Student: The target is an S4 domain protein from Eubacteriales: MKEVKRVFIDTDFIKLDNLLKLGGIVQTGGQAKVMIQNGEVTLNGYTCEMRNKKIKNGDKVETPNHIIEVYYK

The starting antibody Fv, numbered sequentially along each chain (H: heavy, L: light), is: VH: EVQLVESGGGLVQPGGSLRLSCSASGFTFSKHAMHWVRQVPGKGLVWISFTSNIGSNKAYADSVRGRFIISRDNAKNTLYLEMNNLRGEDTAVYYCARKVHNLDDWGQGTLVTVSS VL: DIQLTQSPDSLAVSLGERATINCKSSQSDEDGDDDDKPLNWYQQRPGQPPRLLIHWVSNRASGVPDRFSGSGFGTDFTLTITSLQAEDVAIYYCQQGYKSIRTFGQGTKLEIK

The structures and binding effects we discuss are model predictions, not experimental findings.

The first candidate combines H:A33Y, H:S56M and L:D36F. What happens?

Tutor: H:A33 rests against target N38 and hydrogen-bonds to it through its backbone, H:S56 contacts target E40 and P64, and L:D36 touches target M50. The combination is predicted to destabilize the complex severely, leaving no reliable pose. The larger side chains may not fit, though none can be blamed individually.

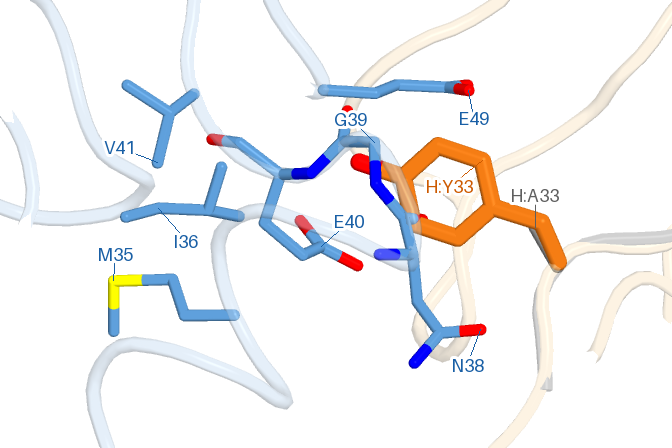
H:A33Y overlaid on the earlier pose near target N38, G39 and E40, with the old side chain gray, the new one orange and the target blue. In every panel, a dashed line is a polar contact in that particular model; the text goes by what most predictions agree on, which may be fewer bonds.

Student: What about H:N53L, H:I54A and L:G32T?

Tutor: In CDR-H2, H:N53 contacts target N38 and E40, and H:I54 contacts E40 and P64. L:G32, in CDR-L1, has no steady partner. These mutations are predicted to stabilize the complex, giving a new incumbent. H:L53 still packs against N38 and E40, H:A54 only grazes E40, and L:T32 reaches M50. Nearby, L:D31 gains a backbone bond with target K54 and a salt bridge to K56, while L:D33 pairs with K15. This charge matching may outweigh some lost heavy-chain contacts, but the credit is shared.

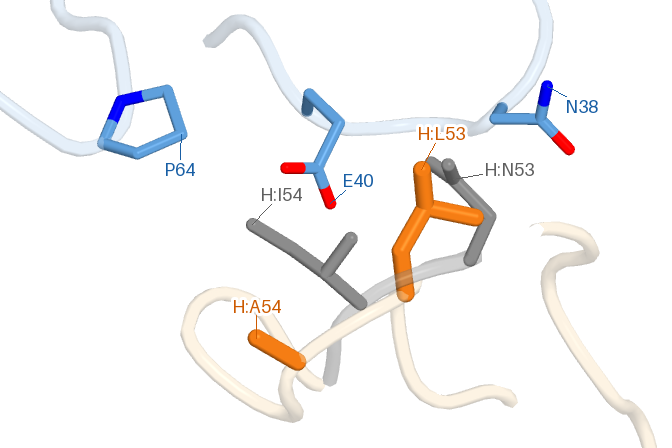
H:N53L and H:I54A beside target N38, E40 and P64.

Student: And L:D35G?

Tutor: L:D35 only brushes target N52. Its replacement is predicted to destabilize the complex. Glycine makes no lasting contact, L:D33 loses its bond to N52, and L:D36 trades M50 and R51 for a bond to N52. Added flexibility may unsettle the loop.

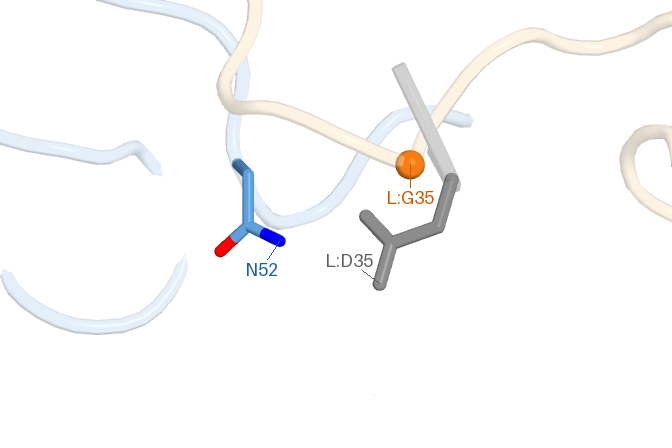
L:D35G near target N52.

Student: How do H:F50Q, L:D31W and L:S100I fare?

Tutor: H:F50 lies against target G39 and T47, L:D31 holds K54 and K56, and L:S100 bonds to the T47 backbone. Strong destabilization is predicted, and no dependable pose emerges. Removing an aromatic ring, a charge and a hydroxyl together probably costs too many anchors.

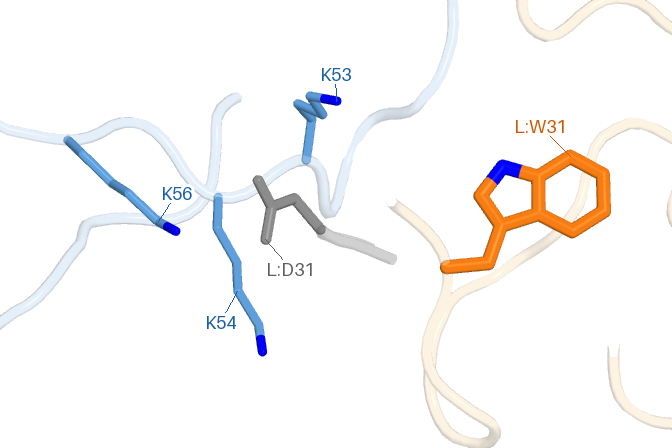
L:D31W overlaid on the earlier pose near target K53, K54 and K56.

Student: What does H:L53V do?

Tutor: H:L53 packs against target N38 and E40, and its backbone bonds to E40. Valine is predicted to destabilize the complex greatly. Only the backbone bond survives, while H:A33 loses N38 and H:S52 loses its bond to E40. Valine may be too short to support this patch.

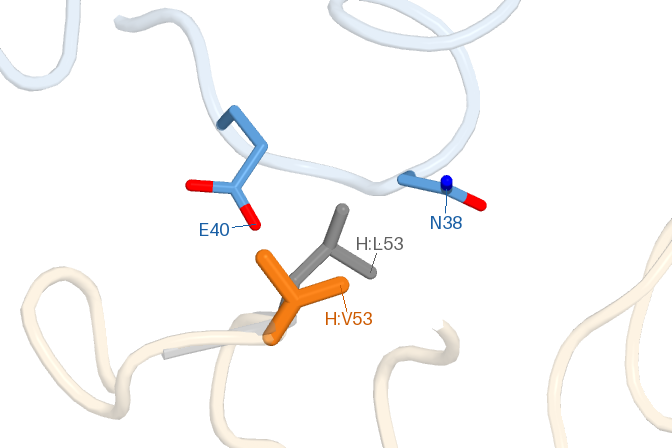
H:L53V beside target N38 and E40.

Student: Suppose we make H:H32S and H:A33L.

Tutor: In CDR-H1, H:H32 grazes target N38, while H:A33 packs and bonds there. The pair is predicted to destabilize the complex sharply, with no trustworthy pose. As with the earlier tyrosine, H:33 may lack room, although neither candidate isolates that position.

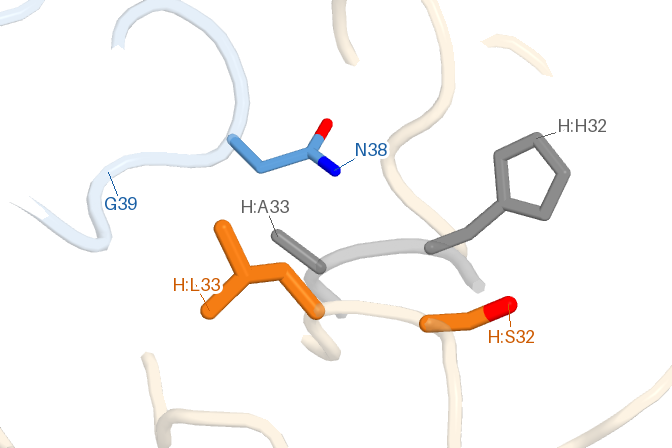
H:A33L and H:H32S near target N38 and G39.

Student: And H:L53W?

Tutor: This replaces the leucine lying against target N38 and E40. The prediction is a large destabilization. Tryptophan packs and bonds with E40 but leaves N38, and the same H:A33 and H:S52 contacts vanish as with valine. Shape seems to matter more than hydrophobicity alone.

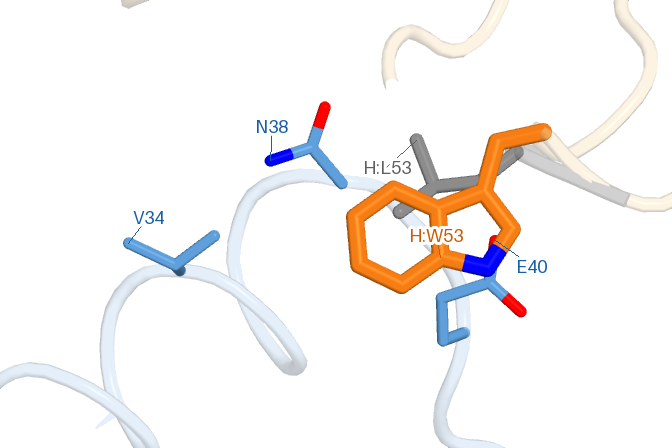
H:L53W near target V34, N38 and E40.

Student: What about H:F50Y?

Tutor: H:F50, in CDR-H2, covers target G39 and T47. Adding a hydroxyl is predicted to destabilize the complex markedly. Tyrosine bonds to T47 but leaves G39, while the bonds from H:N57 to T47 and H:A33 to N38 disappear. The hydroxyl probably disrupts an existing polar network.

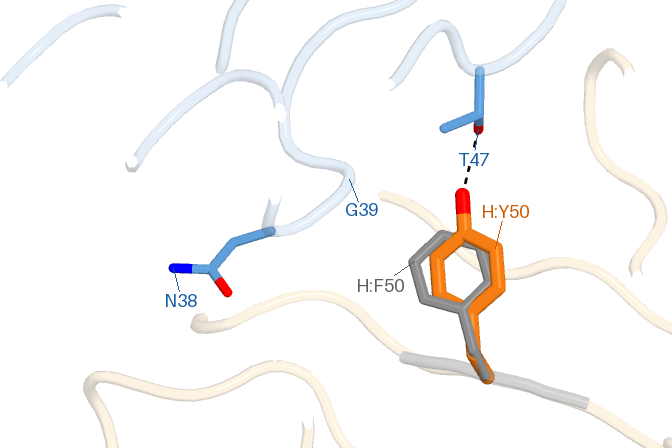
H:F50Y beside target N38, G39 and T47.

Student: How does H:N57L fare?

Tutor: H:N57 hydrogen-bonds to target T47 and the G39 backbone. With leucine, the complex is predicted to be far less stable. It touches target T42 instead, and although L:D36 gains packing on R51, H:A33 loses N38 and H:F50 loses G39. The amide's bonds, which leucine cannot make, likely position this region.

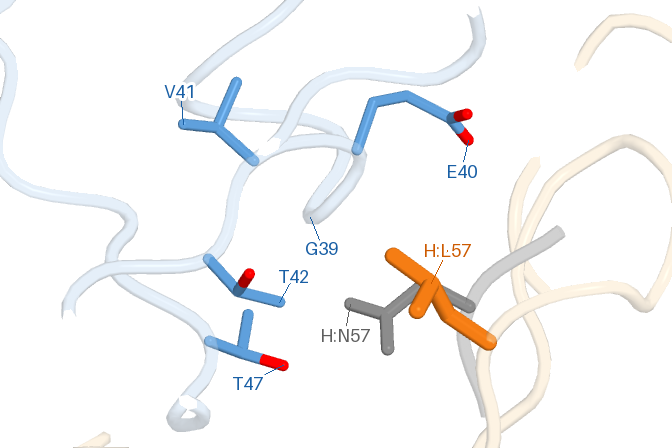
H:N57L near target G39, T42 and T47.

Student: And H:L53P with L:D36K?

Tutor: H:L53 contacts target N38 and E40, while L:D36 packs against M50 and N52 and bonds to the R51 and N52 backbone. Together they are predicted to destabilize the complex heavily. Proline keeps the packing but, lacking a backbone NH, loses the E40 bond. Lysine finds no steady partner, perhaps repelled by this basic stretch. New contacts, including L:D34 with target K53, apparently cannot compensate.

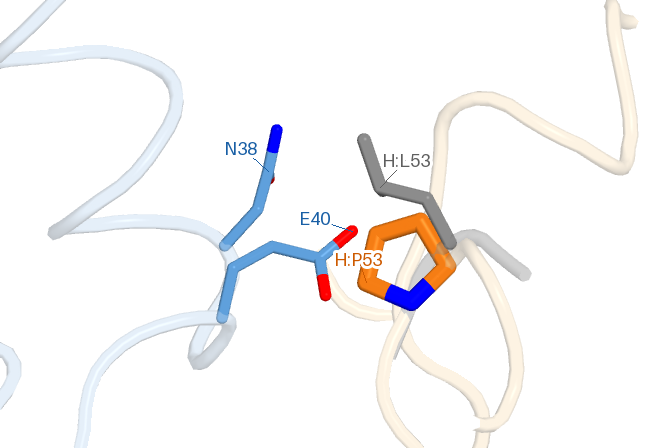
H:L53P beside target N38 and E40.

Student: What happens with H:S56N?

Tutor: H:S56 now only skims target E40 and P64. The mutation is predicted to destabilize the complex. Asparagine skims the same residues, so the contacts offer no explanation.

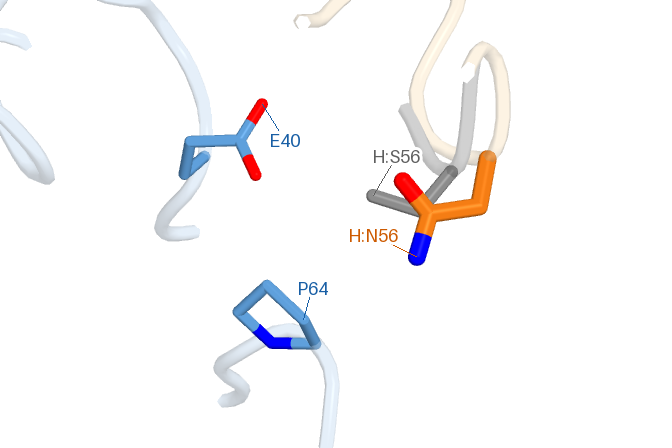
H:S56N near target E40 and P64.

Student: And H:N102G?

Tutor: H:N102, in CDR-H3, has no lasting target contact. Glycine is predicted to stabilize the complex, and this candidate becomes the incumbent. It makes no steady contact either; easing the loop's backbone is possible, but only a guess.

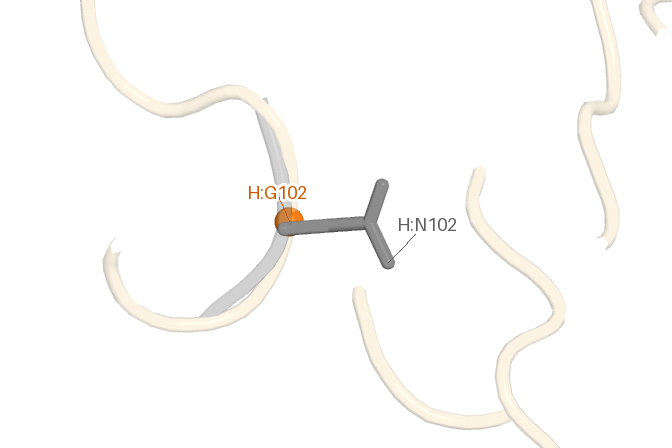
H:N102G, with no target residue close enough to draw.

Student: What does L:T32D do?

Tutor: L:T32 sits against target M50. Here the prediction is destabilization. Aspartate loses that contact, L:D29 also leaves M50, and L:D31 loses its K53 packing and K54 backbone bond. Methionine probably suits threonine's methyl group better than another charge.

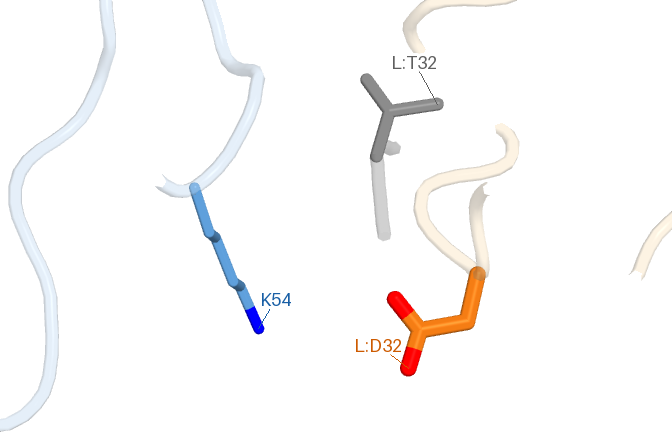
L:T32D near target K54, with the old binder overlaid on the new pose.

Student: How about H:K58T with L:R102Y?

Tutor: H:K58 has no steady partner, while L:R102, in CDR-L3, forms a salt bridge with target E49. The pair is predicted to stabilize the complex and replaces the incumbent. H:T58 stays out of contact, and L:Y102 packs against and bonds to E49. H:K99 now supplies the salt bridge, and L:S100 gains a backbone-to-backbone bond with T47. Tyrosine may let E49 enjoy both packing and a charged partner, though its effect is not isolated.

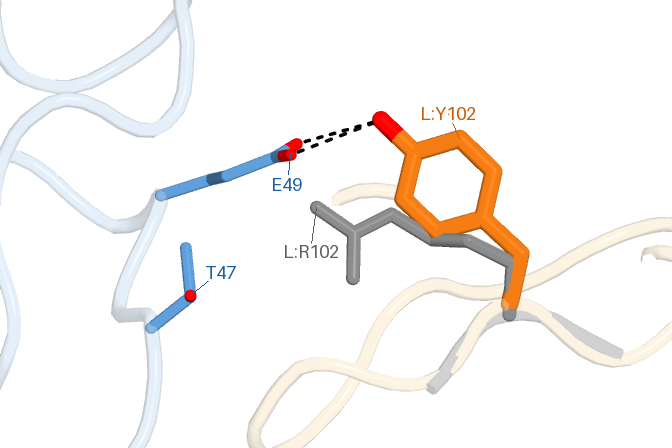
L:R102Y beside target T47 and E49.

Student: And H:L53N with L:K99R?

Tutor: H:L53 lies against target N38 and E40, and L:K99 against Y46. This candidate is predicted to destabilize the complex. Both new residues keep those partners, and H:K31 regains a bond to N38. However, H:S52 loses its E40 bond and H:K99 its E49 salt bridge, which may explain the decline. Either mutation could be responsible.

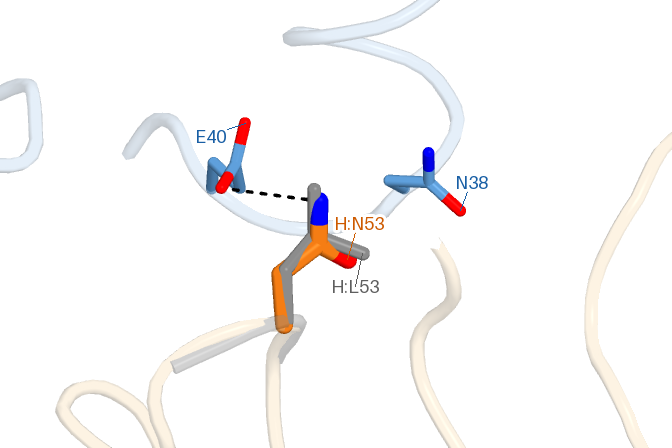
H:L53N beside target N38 and E40.

Student: What about H:K99E with L:D35E?

Tutor: H:K99, in CDR-H3, bonds to the backbone of target Q37 and pairs with E49, whereas L:D35 just brushes N52. Severe destabilization is predicted, with no credible pose. Glutamate facing E49 plausibly causes repulsion, though L:D35E may contribute.

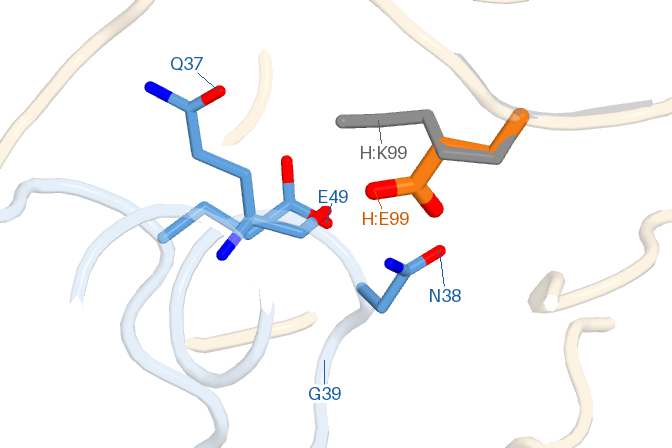
H:K99E overlaid on the earlier pose near target Q37, N38, G39 and E49.

Student: Which design comes out best overall?

Tutor: The incumbent carrying H:N53L, H:I54A, H:K58T, H:N102G, L:G32T and L:R102Y. It is predicted to form a far more stable complex than the starting antibody, with a confidently modelled interface.

Its sequence is: VH: EVQLVESGGGLVQPGGSLRLSCSASGFTFSKHAMHWVRQVPGKGLVWISFTSLAGSNTAYADSVRGRFIISRDNAKNTLYLEMNNLRGEDTAVYYCARKVHGLDDWGQGTLVTVSS VL: DIQLTQSPDSLAVSLGERATINCKSSQSDEDTDDDDKPLNWYQQRPGQPPRLLIHWVSNRASGVPDRFSGSGFGTDFTLTITSLQAEDVAIYYCQQGYKSIYTFGQGTKLEIK

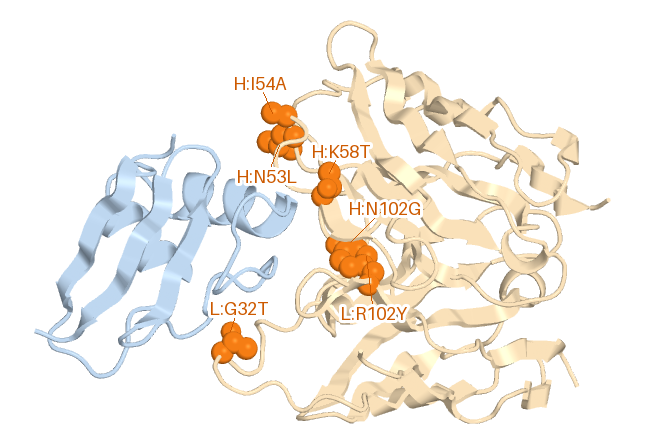
The final complex, with the target pale blue, the binder pale orange and side chains differing from the start as orange spheres.

Student: So what does this target want from a binder?

Tutor: Around target N38, G39, E40 and T47, the predictions favor a close fit: a small residue at H:33, phenylalanine at H:50, leucine at H:53, and hydrogen bonds from H:S52, H:N57 and L:S100. At target E49, they favor a positive H:K99 alongside the ring and hydroxyl of L:Y102. Along target M50 to K56 and at K15, they favor aspartates at L:31, L:33 and L:36, with threonine at L:32 against M50. They also prefer glycine at H:102, serine at H:56 and aspartate at L:35, despite little direct contact.

They disfavor valine or tryptophan at H:53, a hydroxyl on H:F50, leucine at H:57 and aspartate at L:32. Less certainly, since these mutations come in combinations, they argue against bulk at H:33, proline at H:53 and charge reversal at H:99 or L:36.